# Mutational analysis of a minibinder against a DUF3806 domain-containing protein from Nocardia

## Target and binding site

The target is a DUF3806 domain-containing protein from the bacterial genus Nocardia; the sequence modelled here may be one domain of it.

Target sequence: MSDDQMGFDIDVEQTAWGKWVDPDRQAAQARKFMDYAGIDRIPSKVWEKDSAEVKRLNRIVEGLFPDIDTAVANLAMTDAFVCFAGECFVEFTGGRWVDAEWADLELSPWNFSPAVACDTFDEDEIVVWQVVKDMIESPARSDYDGMFSHFVRVLREYAEDHAEKRREDSEESDNRDRLKF

The site combines helices, strands and loops, and it is strongly acidic. Target residues Asp122, Asp124, Asp134, Glu137, Glu157, Asp161 and Glu168 supply negative charge. Between them lie apolar and aromatic surfaces: Trp102, Leu105, Phe121, Ile126, Val127, Val131 and Tyr158. Target Arg141 and Arg153 are basic exceptions.

The binder is a 92-residue minibinder, and its starting sequence is the first parent.

Starting binder: MSEIDRELEEALIKVRRARGMLLFDRMSDEEFYRVVSEVASLGIRSGSLELKKQAARLLARIIKHRAETQPSPAIARYEGILAKLEEAVARS

This is the structural model for those sequences.
Amino acid sequence: MSDDQMGFDIDVEQTAWGKWVDPDRQAAQARKFMDYAGIDRIPSKVWEKDSAEVKRLNRIVEGLFPDIDTAVANLAMTDAFVCFAGECFVEFTGGRWVDAEWADLELSPWNFSPAVACDTFDEDEIVVWQVVKDMIESPARSDYDGMFSHFVRVLREYAEDHAEKRREDSEESDNRDRLKF
Amino acid sequence: MSEIDRELEEALIKVRRARGMLLFDRMSDEEFYRVVSEVASLGIRSGSLELKKQAARLLARIIKHRAETQPSPAIARYEGILAKLEEAVARS
């Protein structure tokens, strides 16, 4: 439940969530991480598995976020990475930022649940902080191939779901147009 | 709307949310089997072709994900369950 719901006339843009998700703020935070990591821009396609860029980014992310406690203590860079990660989901899934109020965030550094509502068949809401925690915990997995590699695998799955939905929507539109008289 | 269709809609919401929290990477084989079995059972019993299709598509997605992140002999079992639901979709 949002702490700022009890006003006579609540300007959502002035809430903690509204300020956090402001497009200029999101762009600036994503840029902060990208400048730190040497990323010029979010690419037009999800990174290739095993690319030199992904291997390079594995080392950077592993150095920044060796564990969740370190990530929470370094909130400035964690916030920047969360914004970068969410902007990747927005870019590759046709999505938009939402506060996923249904999510239980016992260890959230925020009082809200930053998520991306994706343009996928199931209308997925991917909880970005959970993606980041899963990435940080991925070294304990038997299939570990790097922290950023793990993030890219999750991102690619949602991007593929979006691409499939867009293809099927196009086919349905073409069929409907064919049947018009 | 039937009680089965309502239960299926609720199960689908729970599965979508679990997917958005990346829980399916961390489930035991036993727990994952129970999720797949419950959704498939409701999907097969549903009188709604649309809900059957939604269930089949969602199960296909989470089983594919599990196969890529945790390959094991158990995957064939989950795929077998999905196939029964897909047969029910085809017969509707």

Two binder segments face the target. Helix 1 and the loop after it contribute Arg16, Arg17, Arg19, Gly20, Met21, Leu22, Asp25 and Arg26. Helix 3 contributes Arg57, Leu58, Arg61, Lys64 and His65. Arginines meet much of the acidic surface, while Met21 and Leu22 cover apolar target residues.

All structures and binding outcomes here are computed from models of the interface; none has been measured.

Each mutant is compared with the parent, the best design so far, which is replaced only when a mutant is predicted to be better.

## 1. Mutant I75T

I75T, in binder helix 4, gives a predicted gain in binding. Neither the original Ile75 nor the new Thr75 makes a steady contact with the target, so the contacts do not explain the result. The mutation exchanges an apolar side chain for a small polar one away from the interface; any benefit would have to be indirect. I75T is carried forward into the new parent.

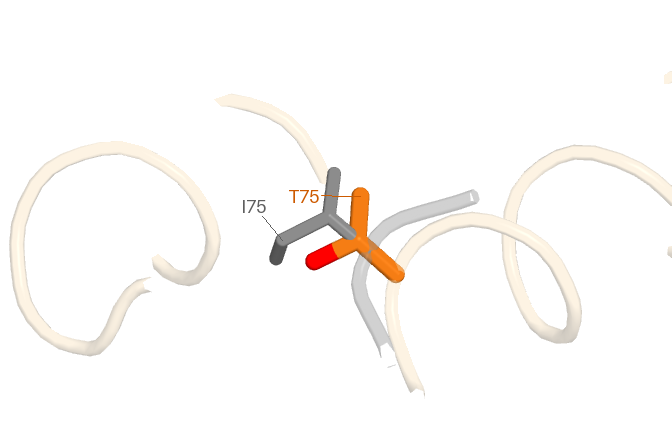
Close-up of I75T, with the old side chain in gray and the new one in orange; target residues would be blue, but none is close enough to be drawn. Each close-up shows one of several predicted models, with close polar atoms joined by dashes; the description keeps to bonds found in a majority of the models.

## 2. Mutant R61K

R61K, in binder helix 3, brings a further predicted gain. In the parent, Arg61 packs against target Asp161 and forms a salt bridge with it. Lys61 keeps both interactions and adds salt bridges to target Asp122 and Asp124, although binder Arg19 loses its own salt bridge to Asp122. The likely reason is that lysine keeps the positive charge this acidic patch favors while sharing it among more partners. R61K joins I75T in the parent.

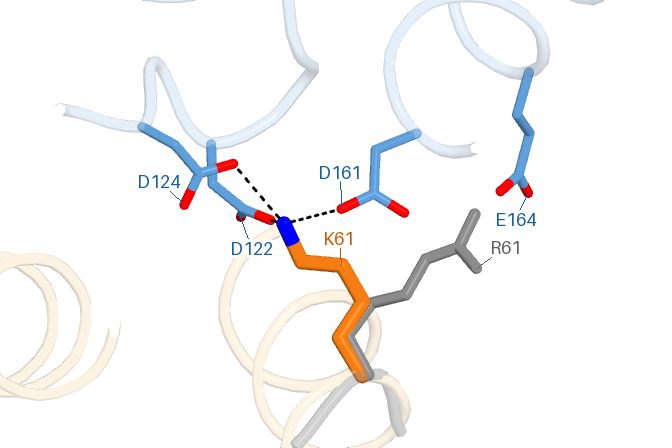
Close-up of R61K with target residues Asp122, Asp124, Asp161 and Glu164.

## 3. Mutant D25S

D25S, in the loop after helix 1, produces no clear predicted change. Asp25 forms a salt bridge with target Arg141, one of the few basic residues here; Ser25 replaces it with a hydrogen bond to the same arginine. A neutral polar partner seems to serve about as well as a charged one, perhaps because Asp25 also lies near the acidic Asp134 of the target. The parent stays as it is.

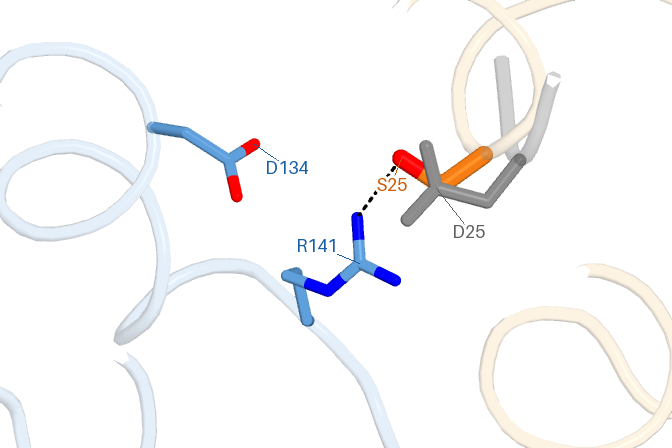
Close-up of D25S with target residues Asp134 and Arg141.

## 4. Mutant L22Y

L22Y, in the same binder loop, causes a large predicted loss. Leu22 packs against target Ile126, Val131 and Asp134. Tyr22 keeps Val131 and Asp134 and reaches Val154, but gives up Ile126. Elsewhere, binder Arg19 gains a salt bridge to Asp122 and Met21 gains packing on Ala103, yet these additions do not rescue the mutant. A plausible reading is that the larger, partly polar tyrosine suits this apolar spot less well than leucine. The mutation is not kept.

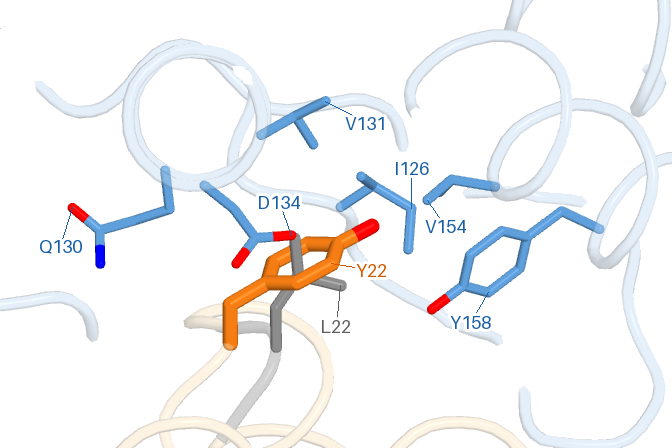
Close-up of L22Y with target residues Ile126, Gln130, Val131, Asp134, Val154 and Tyr158.

## 5. Mutant H65Y

H65Y, in binder helix 3, leaves predicted binding about level with the parent. His65 both hydrogen-bonds to and packs against target Glu157; Tyr65 retains only the packing. Binder Arg19 also loses its packing on target Tyr158, while an unfavorable approach between binder Glu68 and Glu157 disappears. The hydrogen bond therefore appears dispensable, with packing on Glu157 perhaps enough. The parent is unchanged.

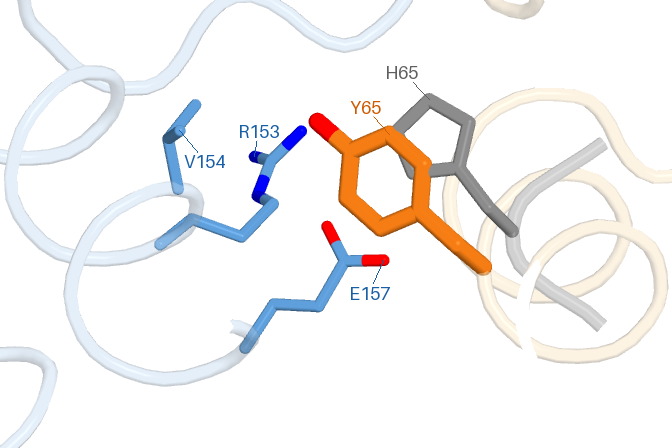
Close-up of H65Y with target residues Arg153, Val154 and Glu157.

## 6. Mutant R26Q

R26Q, in the loop after helix 1, is a predicted tie. Arg26 forms salt bridges with target Asp134 and Glu137, whereas Gln26 has only marginal contact with Asp134. At the same time, binder Arg16 and Arg57 each gain a salt bridge to target Asp122, and Met21 loses packing on Leu105. The new charge pairs may offset those lost at position 26, so a positive charge here does not look essential. The parent keeps Arg26.

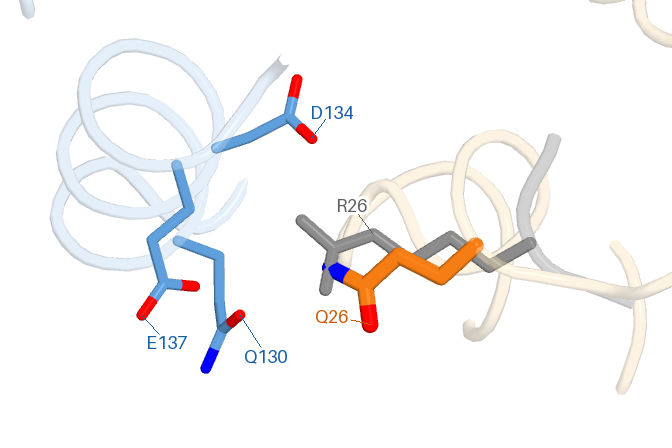
Close-up of R26Q with target residues Gln130, Asp134 and Glu137.

## 7. Mutant R16F

R16F, in binder helix 1, results in a large predicted loss. Arg16 touches target Asp122 only lightly in the parent, and the model cannot place Phe16 reliably, so its contacts cannot be read. The inference must rest on chemistry: an apolar aromatic ring replaces a positive charge beside an acidic patch. The mutation is dropped.

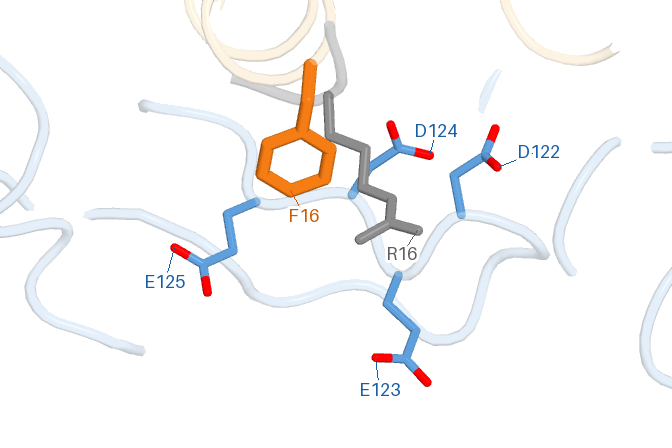
Close-up of R16F with target residues Asp122, Glu123, Asp124 and Glu125.

## 8. Mutant T69Q

T69Q, near the end of binder helix 3, yields no clear predicted change. Thr69 has only a slight contact with target Arg141, while at Gln69 the binder's backbone hydrogen-bonds to that arginine. Because the added bond comes from the backbone, it says little about the glutamine side chain itself, and it brings no visible benefit. The parent remains in place.

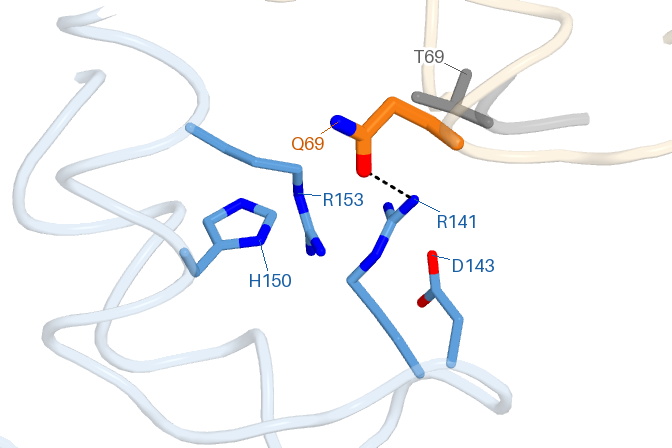
Close-up of T69Q with target residues Arg141, Asp143, His150 and Arg153.

## 9. Mutant R16K

R16K returns to position 16 in helix 1, and its predicted binding matches the parent's. The light contact of Arg16 with target Asp122 becomes fuller packing by Lys16 on the same residue. Both side chains are long and positively charged, which probably explains why they are interchangeable here, in contrast to phenylalanine. Arg16 stays in the parent.

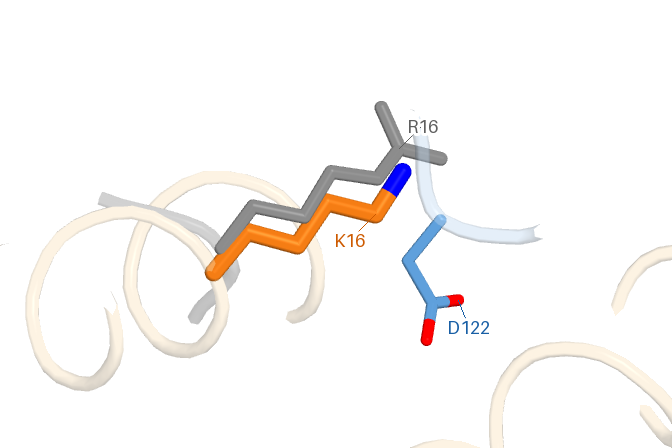
Close-up of R16K with target residue Asp122.

## 10. Mutant L58V

L58V, in binder helix 3, is predicted to bind about as well as the parent. Leu58 packs against target Asp122, and the smaller Val58 hardly reaches it. Meanwhile, binder Arg57 gains a salt bridge to Asp122, which may compensate. Apolar packing against a charged residue seems to be worth little at this position. The mutation is not carried forward.

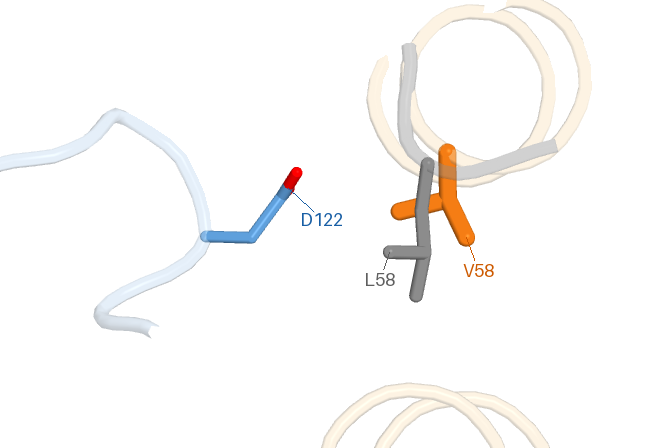
Close-up of L58V with target residue Asp122.

## 11. Mutant L22I

L22I tests the loop position 22 again, this time with a predicted loss, smaller than that of L22Y. Ile22 keeps the parent's packing on target Ile126, Val131 and Asp134, and even adds Gln130. Elsewhere, binder Met21 loses its packing on Leu105. Since leucine and isoleucine are equally apolar and similar in size, the position may be sensitive to side-chain shape, though the contacts give only partial support. Leu22 is retained.

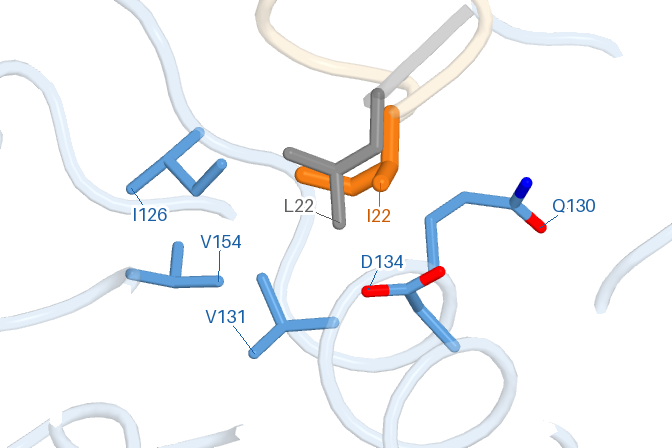
Close-up of L22I with target residues Ile126, Gln130, Val131, Asp134 and Val154.

## 12. Mutant R17I

R17I, in binder helix 1, brings a large predicted loss. Both Arg17 and Ile17 pack against target Trp102, so the direct contact survives. The surroundings suffer: Met21 loses Leu105, Leu22 loses Ile126, and binder Arg26 comes close to the like-charged Arg141 of the target. Isoleucine lacks arginine's positive charge, which may matter beside an aromatic ring and an acidic surface, but the contacts do not settle the cause. The parent keeps Arg17.

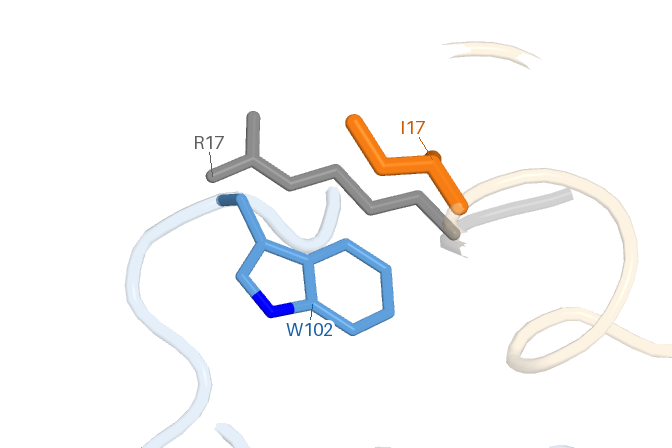
Close-up of R17I with target residue Trp102.

## 13. Mutant G20R

G20R, also in binder helix 1, leads to a large predicted loss. Gly20 lies close against the target, its backbone hydrogen-bonded to the backbone of Val127. The model gives no trustworthy placement for Arg20. The simplest inference is bulk: glycine has no side chain, and a long arginine probably cannot fit where the two backbones meet. Gly20 remains.

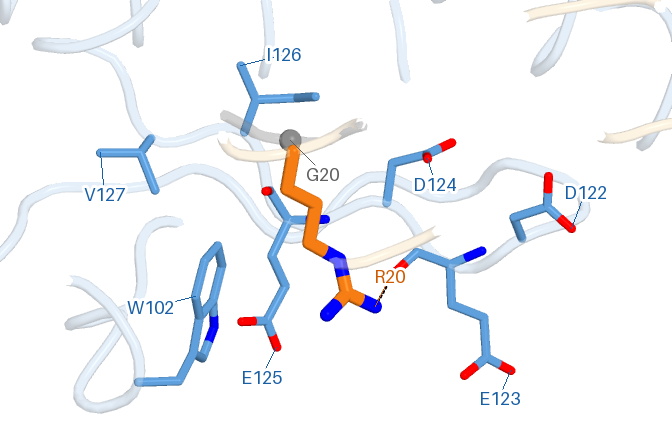
Close-up of G20R with target residues Trp102, Asp122, Glu123, Asp124, Glu125, Ile126 and Val127.

## 14. Mutant R19Q

R19Q, in binder helix 1, suffers a large predicted loss. Arg19 forms salt bridges with target Asp124 and Asp161 and packs on Tyr158. Gln19 retains only faint contact with Asp124 and Tyr158. Binder Leu22 also loses Ile126, and Asp25 loses its salt bridge to Arg141. Glutamine is polar but uncharged, so it likely cannot replace arginine between two acidic residues. The mutation is rejected.

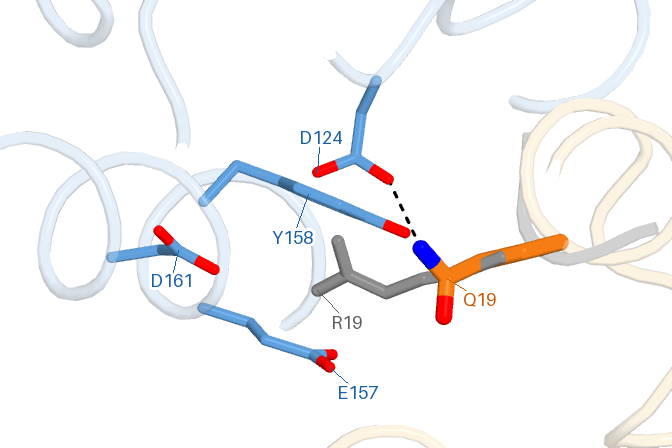
Close-up of R19Q with target residues Asp124, Glu157, Tyr158 and Asp161.

## 15. Mutant R19S

R19S shortens the same side chain further, again with a large predicted loss. Ser19 keeps only weak contact with target Asp124 and Tyr158, and the binder shifts on the target. Met21 loses Leu105, Leu22 loses Ile126, Lys61 loses its salt bridge to Asp161, and Arg26 approaches the like-charged Arg141. As with glutamine, the missing positive charge is the likeliest common cause. Arg19 stays.

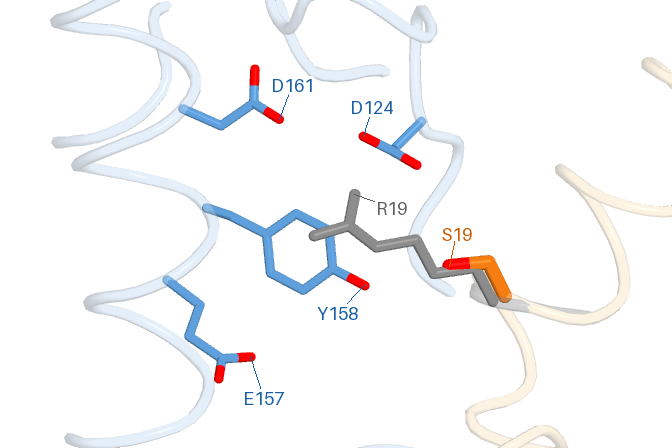
Close-up of R19S with target residues Asp124, Glu157, Tyr158 and Asp161.

## 16. Mutant H65R

H65R, in binder helix 3, makes no clear predicted difference. The hydrogen bond and packing of His65 on target Glu157 give way to a salt bridge from Arg65 to the same residue. Binder Arg57 gains a salt bridge to Asp122, while Met21 loses Leu105. Together with H65Y, this suggests that several kinds of side chain can meet Glu157 equally well. The parent is unchanged.

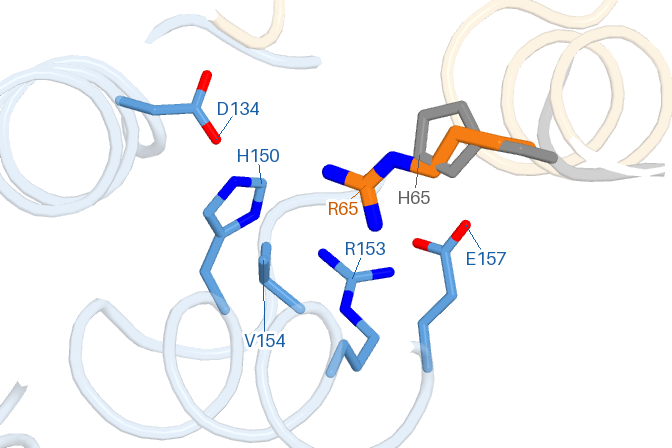
Close-up of H65R with target residues Asp134, His150, Arg153, Val154 and Glu157.

## 17. Mutant R26Y and Q70H

R26Y and Q70H, both in binder loops, are introduced together and give a predicted gain. Arg26 loses its salt bridges to target Asp134 and Glu137, and Tyr26 instead hydrogen-bonds to and packs on Glu137. Gln70 has no steady contact, while His70 grazes target Arg141. Elsewhere, binder Arg16 gains a salt bridge to Asp122 and Leu22 gains packing on Val154. Tyrosine's mix of aromatic surface and polar group may help, but the two mutations are never separated, so neither can be credited alone. Both enter the parent.

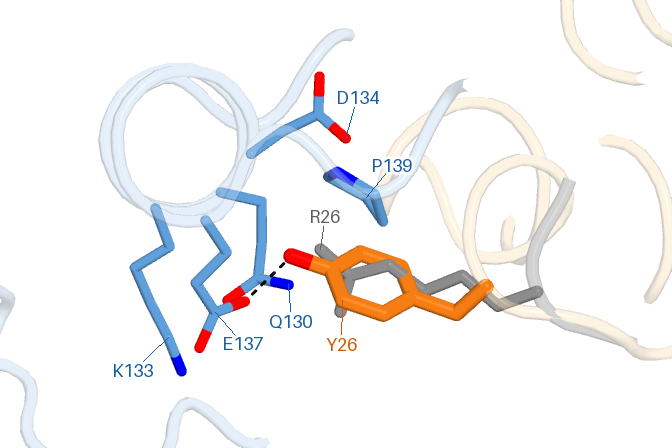
Close-up of R26Y with target residues Gln130, Lys133, Asp134, Glu137 and Pro139.

## Final design

The best design overall carries I75T, R61K, R26Y and Q70H. Its predicted gain over the starting design is large, and the model is confident of its interface.

Final binder: MSEIDRELEEALIKVRRARGMLLFDYMSDEEFYRVVSEVASLGIRSGSLELKKQAARLLAKIIKHRAETHPSPATARYEGILAKLEEAVARS

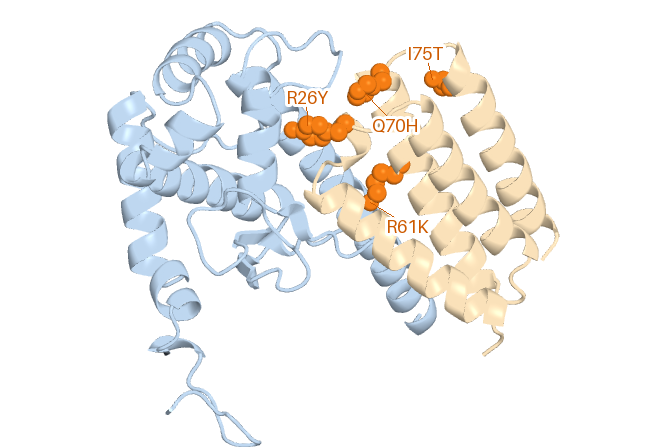
The whole final complex, with the target in pale blue, the binder in pale orange, and the side chains that differ from the start shown as orange spheres.

## What this target wants from a binder

The predictions favor a positively charged helix 1 against the acidic patch. Arg19 appears to be the key residue there: neither glutamine nor serine replaces it. Position 16 accepts arginine or lysine but not phenylalanine. Arg17 is preferred over isoleucine beside Trp102, for reasons that remain partly open. Gly20 is best left without a side chain, at least not one as large as arginine.

In the following loop, position 22 favors leucine; isoleucine is predicted to be worse and tyrosine much worse. Position 26 does not seem to need a charge, and tyrosine is promising there, though it was tested only alongside Q70H.

On helix 3, lysine at position 61 is favored over arginine. Positions 58, 65 and 69 tolerate the changes tried, as does Asp25 in the loop, so they look like places for variation rather than anchors. The benefit of I75T is a reminder that a residue outside the interface can matter in the predictions without a visible reason.

The changes to avoid are those that remove positive charge facing Asp122, Asp124 and Asp161, add bulk at Gly20, or reshape the apolar contact made by Leu22.